Mutating a minibinder against an HMA domain-containing protein

The target was an HMA domain-containing protein from unclassified Elusimicrobiota.

Target sequence: MLGGMNLTALALFACLAAPVGAAPDVKDYAKLPPGRYSIEIQGMLSTICARAISAQWSTIPEVEKAAVDFDKGLAVVTIRIDKTLKVSVLRKALKQAERTANLGATYDLRDIHYLPYL

Starting binder sequence: SDEITEEMLAKFRGMSIRQQLDYLALRQGLDPEEIDEDDENSPAQQLFMRVMARMREVDRERAAREARRAA

Structure prediction before any mutation:
């Protein structure tokens, strides 16, 4: 497994080290099934940013709840049962939150992890 | 390629969503860098949805067992 077959691991490691804009983002085609997700957000300047993002993501029909923690740079997003949510939709709403907060910030959606059912 | 084992799920849980999709693409003989960015129905995405559904089922069953134990 570790031999020359593991190009993905090398690419993911390099992507984690990549500069902004070429970062190891989840691709826009990805669809997230129902559940809770931890999402890393770069670029928040204050709690105003966190509230703007939470508000915008909460307007998405597939999103049951979106809680954003400014200090950790993390959000927990809950996707409604029997719904799926495209990452592109999260990014589009993130762009709208930039306008709402109107602080000159640029937000970047980074790593997404599935959180176990509690 | 369509078998979802406990060993696979254990490895899968430790990955980010991007890592999970890349892993599944490689398992299906696909190059993750060559997957069309706009292909929301790729074989890797379809398998990802099945693996996640299985993971959710396992988690739900575990939570139910723990709730009965705590009662």
């Amino acid at each position: 497994m570790l031999g020359g077959m593991n190009l993905t691991a090398l690419a993911l490691f390099a992507c984690l080290a990549a500069p902004v804009g070429a970062a190891p983002d989840v691709k826009d085609y990805a669809k997230l099934p129902p559940g809770r997700y931890s999402i890393e957000i770069q670029g928040m300047l204050s709690t105003i940013c966190a509230r703007a993002i939470s508000a915008q993501w909460s307007t998405i029909p597939e999103v049951e709840k979106a809680a954003v923690d400014f200090d950790k740079g993390l959000a927990v997003v809950t996707i409604r049962i029997d719904k799926t949510l495209k990452v592109s939709v999260l990014r589009k709403a993130l762009k709208q939150a930039e306008r709402t907060a109107n602080l000159g910030a640029t937000y970047d959606l980074r790593d997404i992890h599935y959180l176990p059912y509690l | 390629s369509d078998e979802i084992t406990e060993e696979m799920l254990a490895k899968f849980r430790g990955m980010s969503i991007r890592q999970q999709l890349d892993y599944l693409a490689l398992r299906q003989g696909l190059d993750p860098e060559e997957i069309d960015e706009d292909d929301e129905n790729s074989p890797a995405q379809q398998l990802f949805m099945r693996v996640m559904a299985r993971m959710r089922e396992v988690d739900r069953e575990r939570a139910a067992r723990e709730a009965r134990r705590a009662a």

All structures and binding effects described here were computed, not measured.

1. Modeling suggested that, with histidine in place of Tyr23, glutamate in place of Asp38 and methionine in place of Arg56, the binder retained its affinity. Met56 gave up arginine's hydrogen bond to the target's Pro34 backbone but lay against Pro34 and Tyr114, while binder Asp59 gained a hydrogen bond to that tyrosine. These exchanges may have canceled out, and the starting sequence remained the working design.

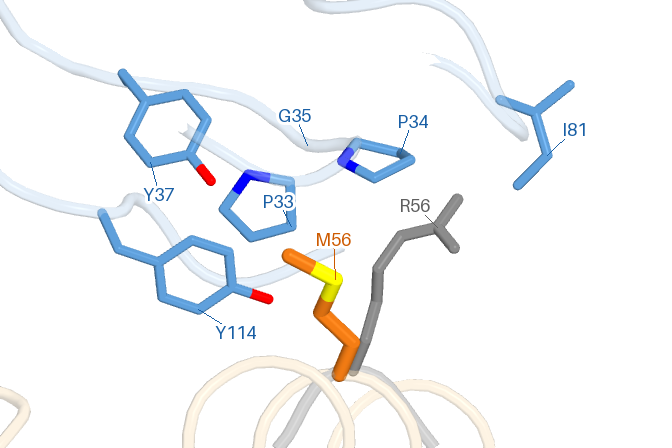
Methionine (orange) in place of binder Arg56 (gray), with target residues including Pro34 and Tyr114 in blue. Here and below, any dashes link polar atoms that lie close in one sampled model; the text goes by what most predictions agree on, which may be fewer bonds.

2. Checked in silico, glutamate in place of Arg18, tryptophan in place of Leu26 and leucine in place of Met49 looked like a downgrade. Binder Arg18 had rested against target Asp25 and Val26, whereas Glu18 met Lys27 instead, perhaps repelled by the aspartate. Binder Leu49 still reached target Pro33, and Trp26 made no lasting contact.

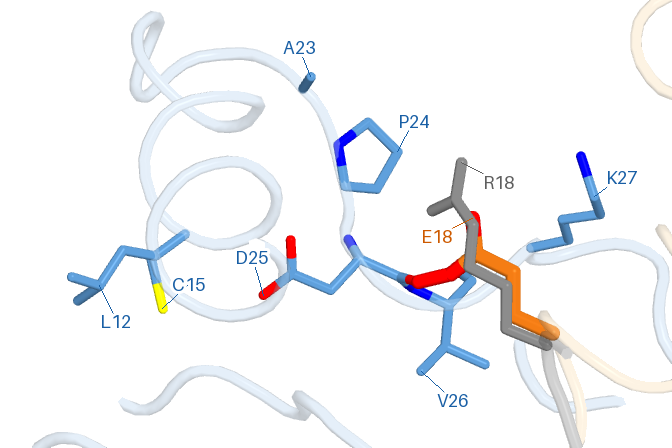
Glutamate in place of binder Arg18, with target Asp25, Val26 and Lys27.

3. For valine in place of Leu21 and threonine in place of Asp36, the predicted call was far better. Leu21, in the binder's second helix, had pressed on target Ala30; valine only grazed it, and Thr36 stayed peripheral. Binder Ile17 and Arg18 now reached target Tyr29, and Ser16 reached target Asp111. The shorter side chain may have let the helix settle closer, though neither mutation was tested alone. Both entered the working design.

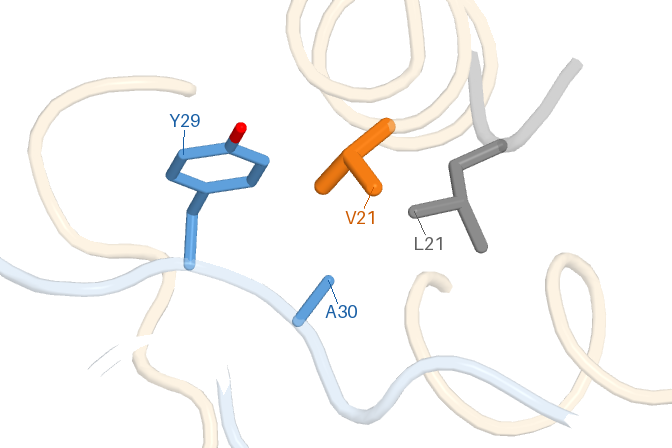
Valine in place of binder Leu21, with target Tyr29 and Ala30.

4. This variant put threonine in place of Glu37, glycine in place of Asp38 and methionine in place of Arg60. The computed verdict: strongly destabilizing for binding. In the binder's loop, Glu37 had hydrogen-bonded to target Asp28, Val87 and Ser88, and Asp38 had formed a salt bridge with target Lys86. Their replacements kept none of these bonds. Met60 preserved the contact with target Tyr117, making the loop the likelier cause.

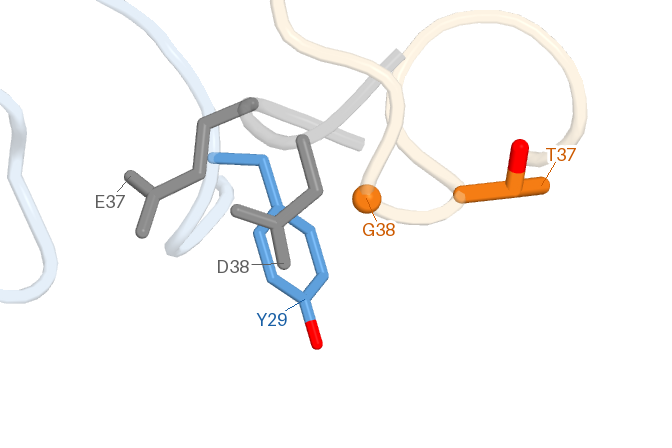
Threonine and glycine in place of binder Glu37 and Asp38, with target Tyr29 and the old binder overlaid on the new pose.

5. As for aspartate in place of Glu37 and glycine in place of Arg65, the binder was predicted to bind worse. Aspartate kept the charge and the bonds to target Asp28 and the Ser88 side chain, but lost those to the Val87 and Ser88 backbone, plausibly because it is one carbon shorter. Gly65 made no stable contact but could have loosened the binder's third helix.

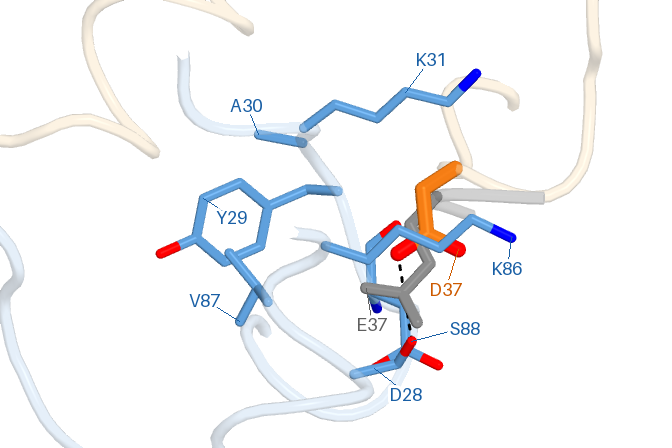
Aspartate in place of binder Glu37, with target Asp28, Lys86, Val87 and Ser88.

6. Modeling suggested that, with tyrosine in place of Gln19 and histidine in place of Glu37, the binder lost much of its affinity. Position 19 stayed off the interface. His37 only brushed target Tyr29, and binder Asp38 lost its salt bridge to target Lys86. A bulky ring apparently could not stand in for glutamate's hydrogen-bonding carboxylate.

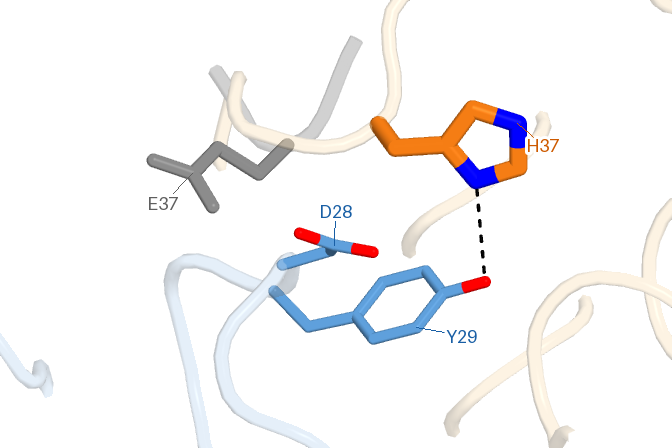
Histidine in place of binder Glu37, with target Asp28 and Tyr29 and the old binder overlaid on the new pose.

7. Checked in silico, leucine in place of Gln45 and histidine in place of Met49 looked like a step down. Leu45 settled against target Tyr29, while position 49 shifted from target Pro33 to Lys31. Binder Ile17 and Arg18 lost that tyrosine, and Glu37 lost its backbone bond to target Asp28, so the new packing may have displaced more useful contacts.

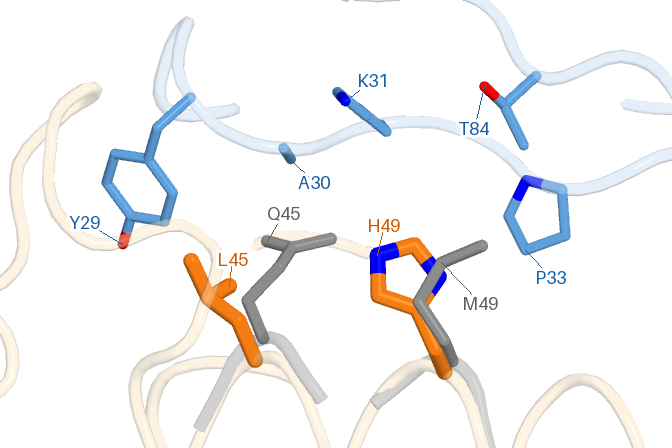
Leucine and histidine in place of binder Gln45 and Met49, with target Tyr29, Lys31 and Pro33.

8. For tryptophan in place of Arg18 and isoleucine in place of Leu26, the predicted call was far worse. Position 18 left target Tyr29 for Lys27 and the stretch from Leu109 to Ile112, while position 26 remained unengaged. Binder Ile17 also lost target Tyr29, and Glu37 its backbone bond to target Asp28. Accommodating the large ring probably shifted the binder.

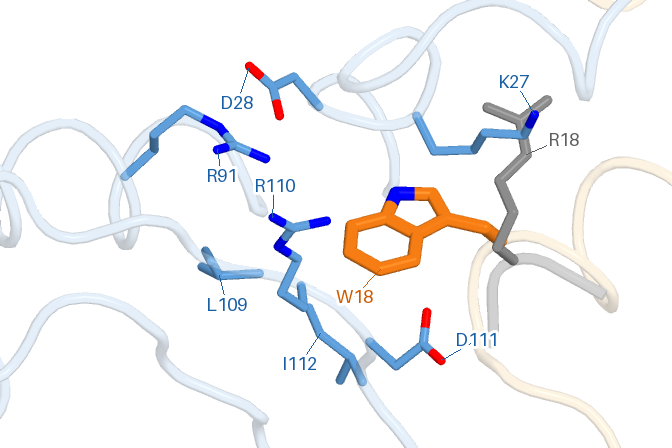
Tryptophan in place of binder Arg18, with target Lys27 and Leu109 through Ile112.

9. This variant put leucine in place of Arg18 and arginine in place of Phe48. The computed verdict: strongly destabilizing for binding. Leu18 met target Lys27 rather than Tyr29, and Arg48 traded aromatic packing against target Pro33 for a hydrogen bond to the Lys31 backbone. Proline rings pair well with aromatic faces, so either mutation could have hurt.

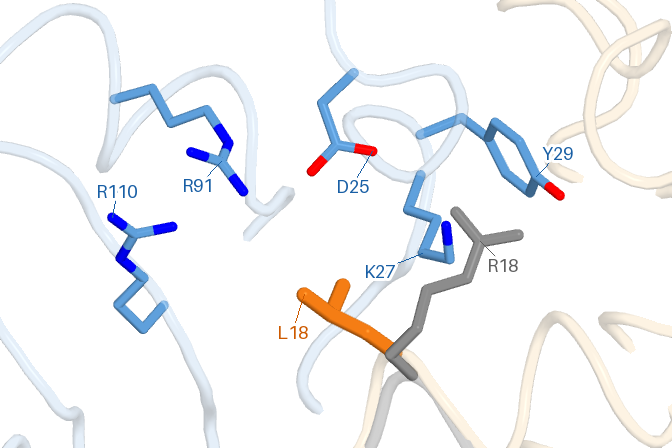
Leucine in place of binder Arg18, with target Asp25, Lys27 and Tyr29.

10. As for glutamine in place of Arg27, valine in place of Ile35 and asparagine in place of Gln45, the binder ended up with better predicted binding. Val35 only skimmed target Tyr29, Asn45 withdrew from a faint contact with Tyr29 through Lys31, and binder position 27 had no regular partner before or after. The contacts did not explain the gain. All three joined the working design.

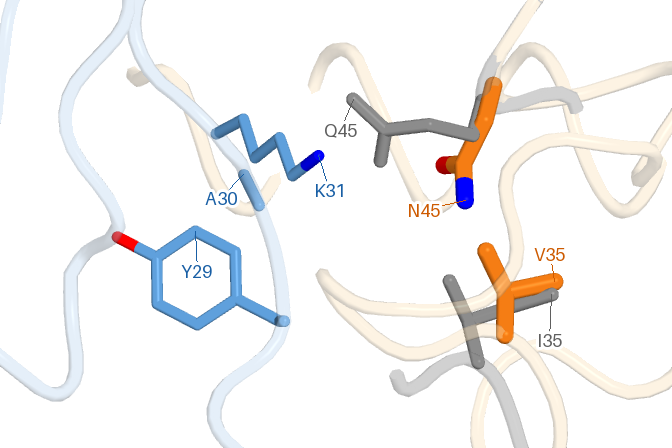
Valine and asparagine in place of binder Ile35 and Gln45, with target Tyr29, Ala30 and Lys31.

11. Modeling suggested that, with threonine in place of Ser16, histidine in place of Met52 and valine in place of Ala63, the binder gained affinity. Thr16 still met target Asp111 and His113, and His52 kept target Pro33 and Tyr114 while releasing Tyr37. Val63 reached target Leu118 as well as Tyr117, possibly burying more nonpolar surface. No single mutation could be credited, and all three were carried forward.

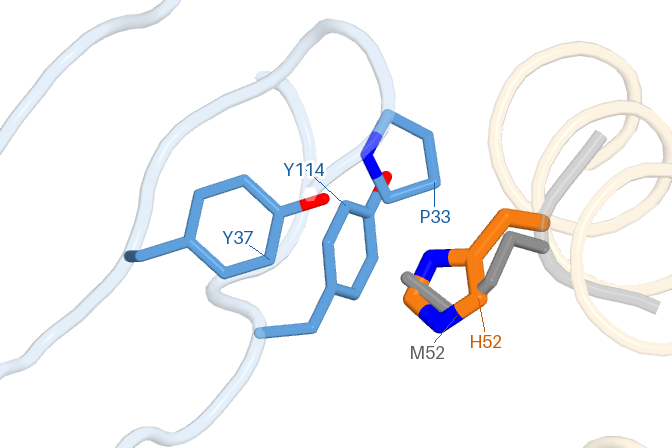
Histidine in place of binder Met52, with target Pro33, Tyr37 and Tyr114.

12. Checked in silico, methionine in place of both Val21 and His52 looked like a downgrade. Met21 pressed on target Ala30, as leucine once had, and Met52 regained target Tyr37, but binder Met49 lost target Thr84. This fitted a preference for a small residue at position 21, although losing the histidine may also have mattered.

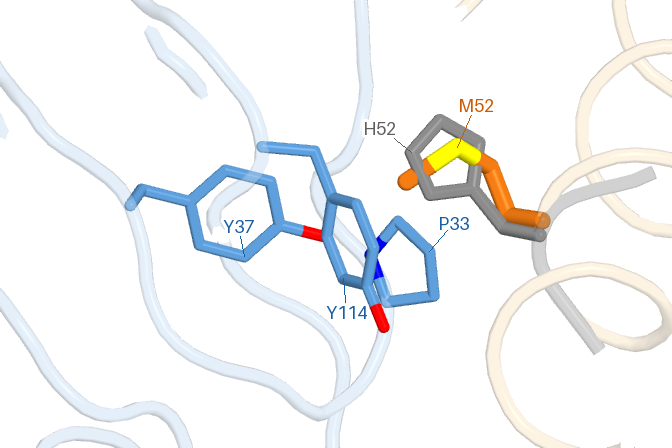
Methionine in place of binder His52, with target Pro33, Tyr37 and Tyr114.

13. For proline in place of both Arg13 and Glu37, with tyrosine in place of Phe48, the predicted call was far worse. The complex could not be modeled reliably, so its contacts were unknown. Proline lacks a backbone amide hydrogen and might have disrupted the binder's first helix or its loop's bonds to the target.

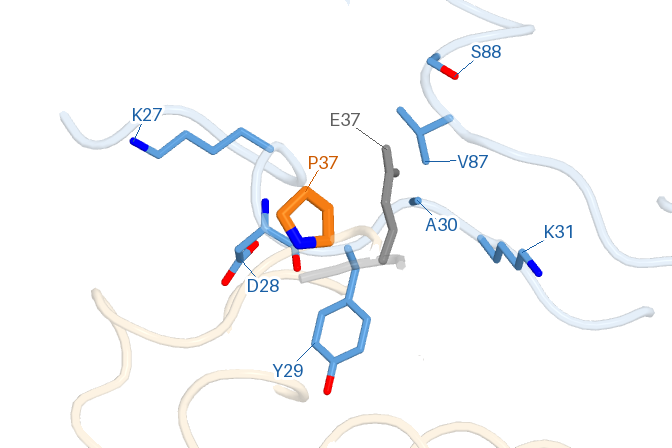
Proline in place of binder Glu37, with target Asp28, Val87 and Ser88.

14. This variant put glutamine in place of Arg13, glutamate in place of Val21 and serine in place of Asp59. The computed verdict: strongly destabilizing for binding. Ser59 lost aspartate's hydrogen bonds to target Tyr114 and the Tyr117 backbone. Glu21 brought bulk and charge against target Ala30, and binder Ile17 and Arg18 left target Tyr29. Either change seemed a likelier cause than losing the marginal Arg13.

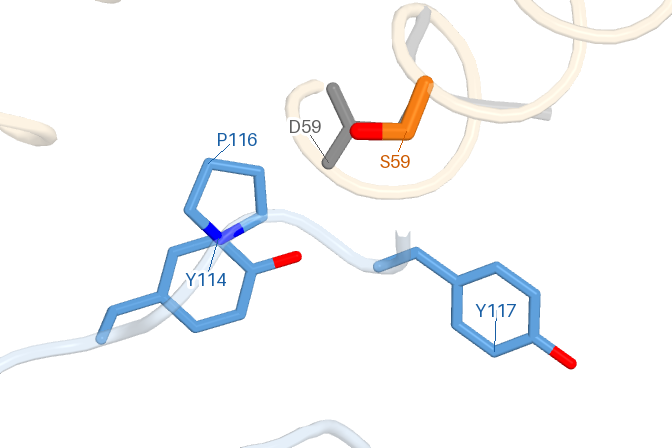
Serine in place of binder Asp59, with target Tyr114, Pro116 and Tyr117.

15. As for phenylalanine in place of Arg13, glutamate in place of Leu30 and asparagine in place of Val63, the binder was expected to bind about as well as before. Phe13 gained packing against target Tyr114, perhaps offsetting Asn63's looser contact with target Tyr117 and Leu118. The working design was unchanged.

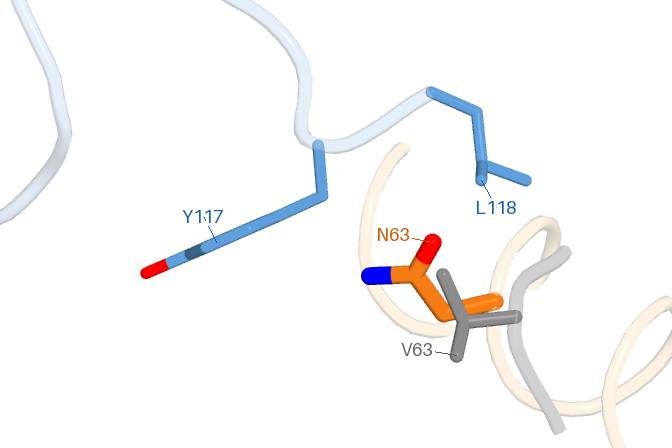
Asparagine in place of binder Val63, with target Tyr117 and Leu118.

16. Modeling suggested that, with arginine in place of Glu3, methionine in place of Lys11 and histidine in place of Met49, the binder retained its affinity. The first two lay outside the interface. His49 lost target Thr84 but kept Lys31 and Pro33, adding a possibly compensating hydrogen bond to the Lys31 backbone. None was carried forward.

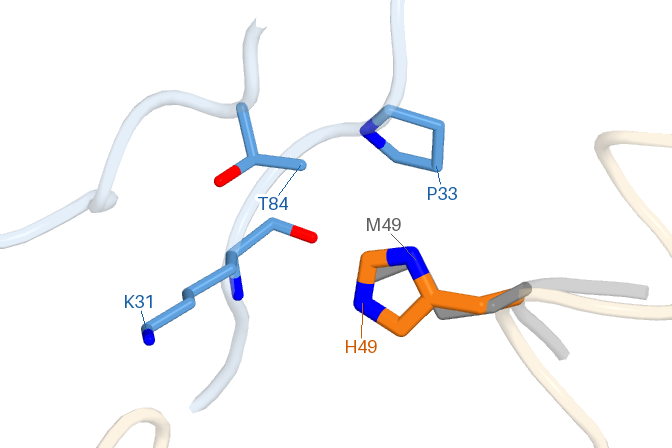
Histidine in place of binder Met49, with target Lys31, Pro33 and Thr84.

The best design was variant 11, which carried Thr16, Val21, Gln27, Val35, Thr36, Asn45, His52 and Val63. It was predicted to bind far better than the start, with a confidently modeled interface.

Final binder sequence: SDEITEEMLAKFRGMTIRQQVDYLALQQGLDPEEVTEDDENSPANQLFMRVHARMREVDRERVAREARRAA

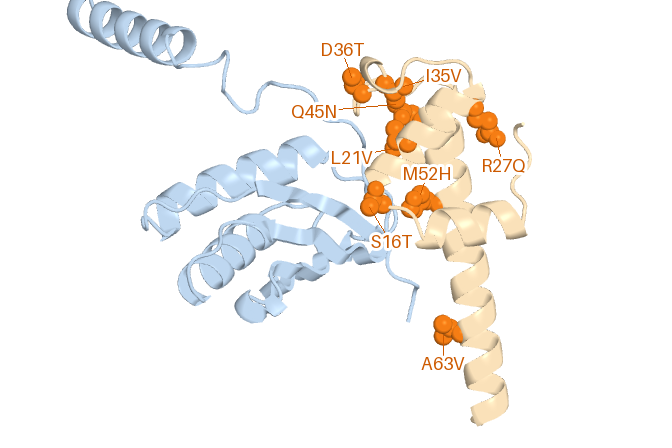
The final complex, with the target pale blue, the binder pale orange and side chains that differ from the start as orange spheres.

The predictions favored three binder regions. Around the second helix, nonpolar Ile17 sat among target Tyr29, Leu32, Tyr37 and Ile112 and paired backbones with Ile112. Beside it, the favored residues were arginine at 18 and compact valine at 21. Every variant that replaced Arg18 or enlarged Val21 fared worse, though always alongside other mutations.

In the loop, the predictions favored glutamate at 37, long enough to hydrogen-bond to the backbone of target Val87 and Ser88, and an acid at 38 to pair with target Lys27 and Lys86. Along the third helix, they favored nonpolar or ring side chains at 48, 49, 52 and 55 over target Pro33 and Tyr114, aspartate at 59 for hydrogen bonds to target Tyr114 and Tyr117 and, less strictly, valine at 63. They argued against replacing binder Glu37, even with aspartate, and against gaining new contacts at the cost of the second helix's hold on target Tyr29.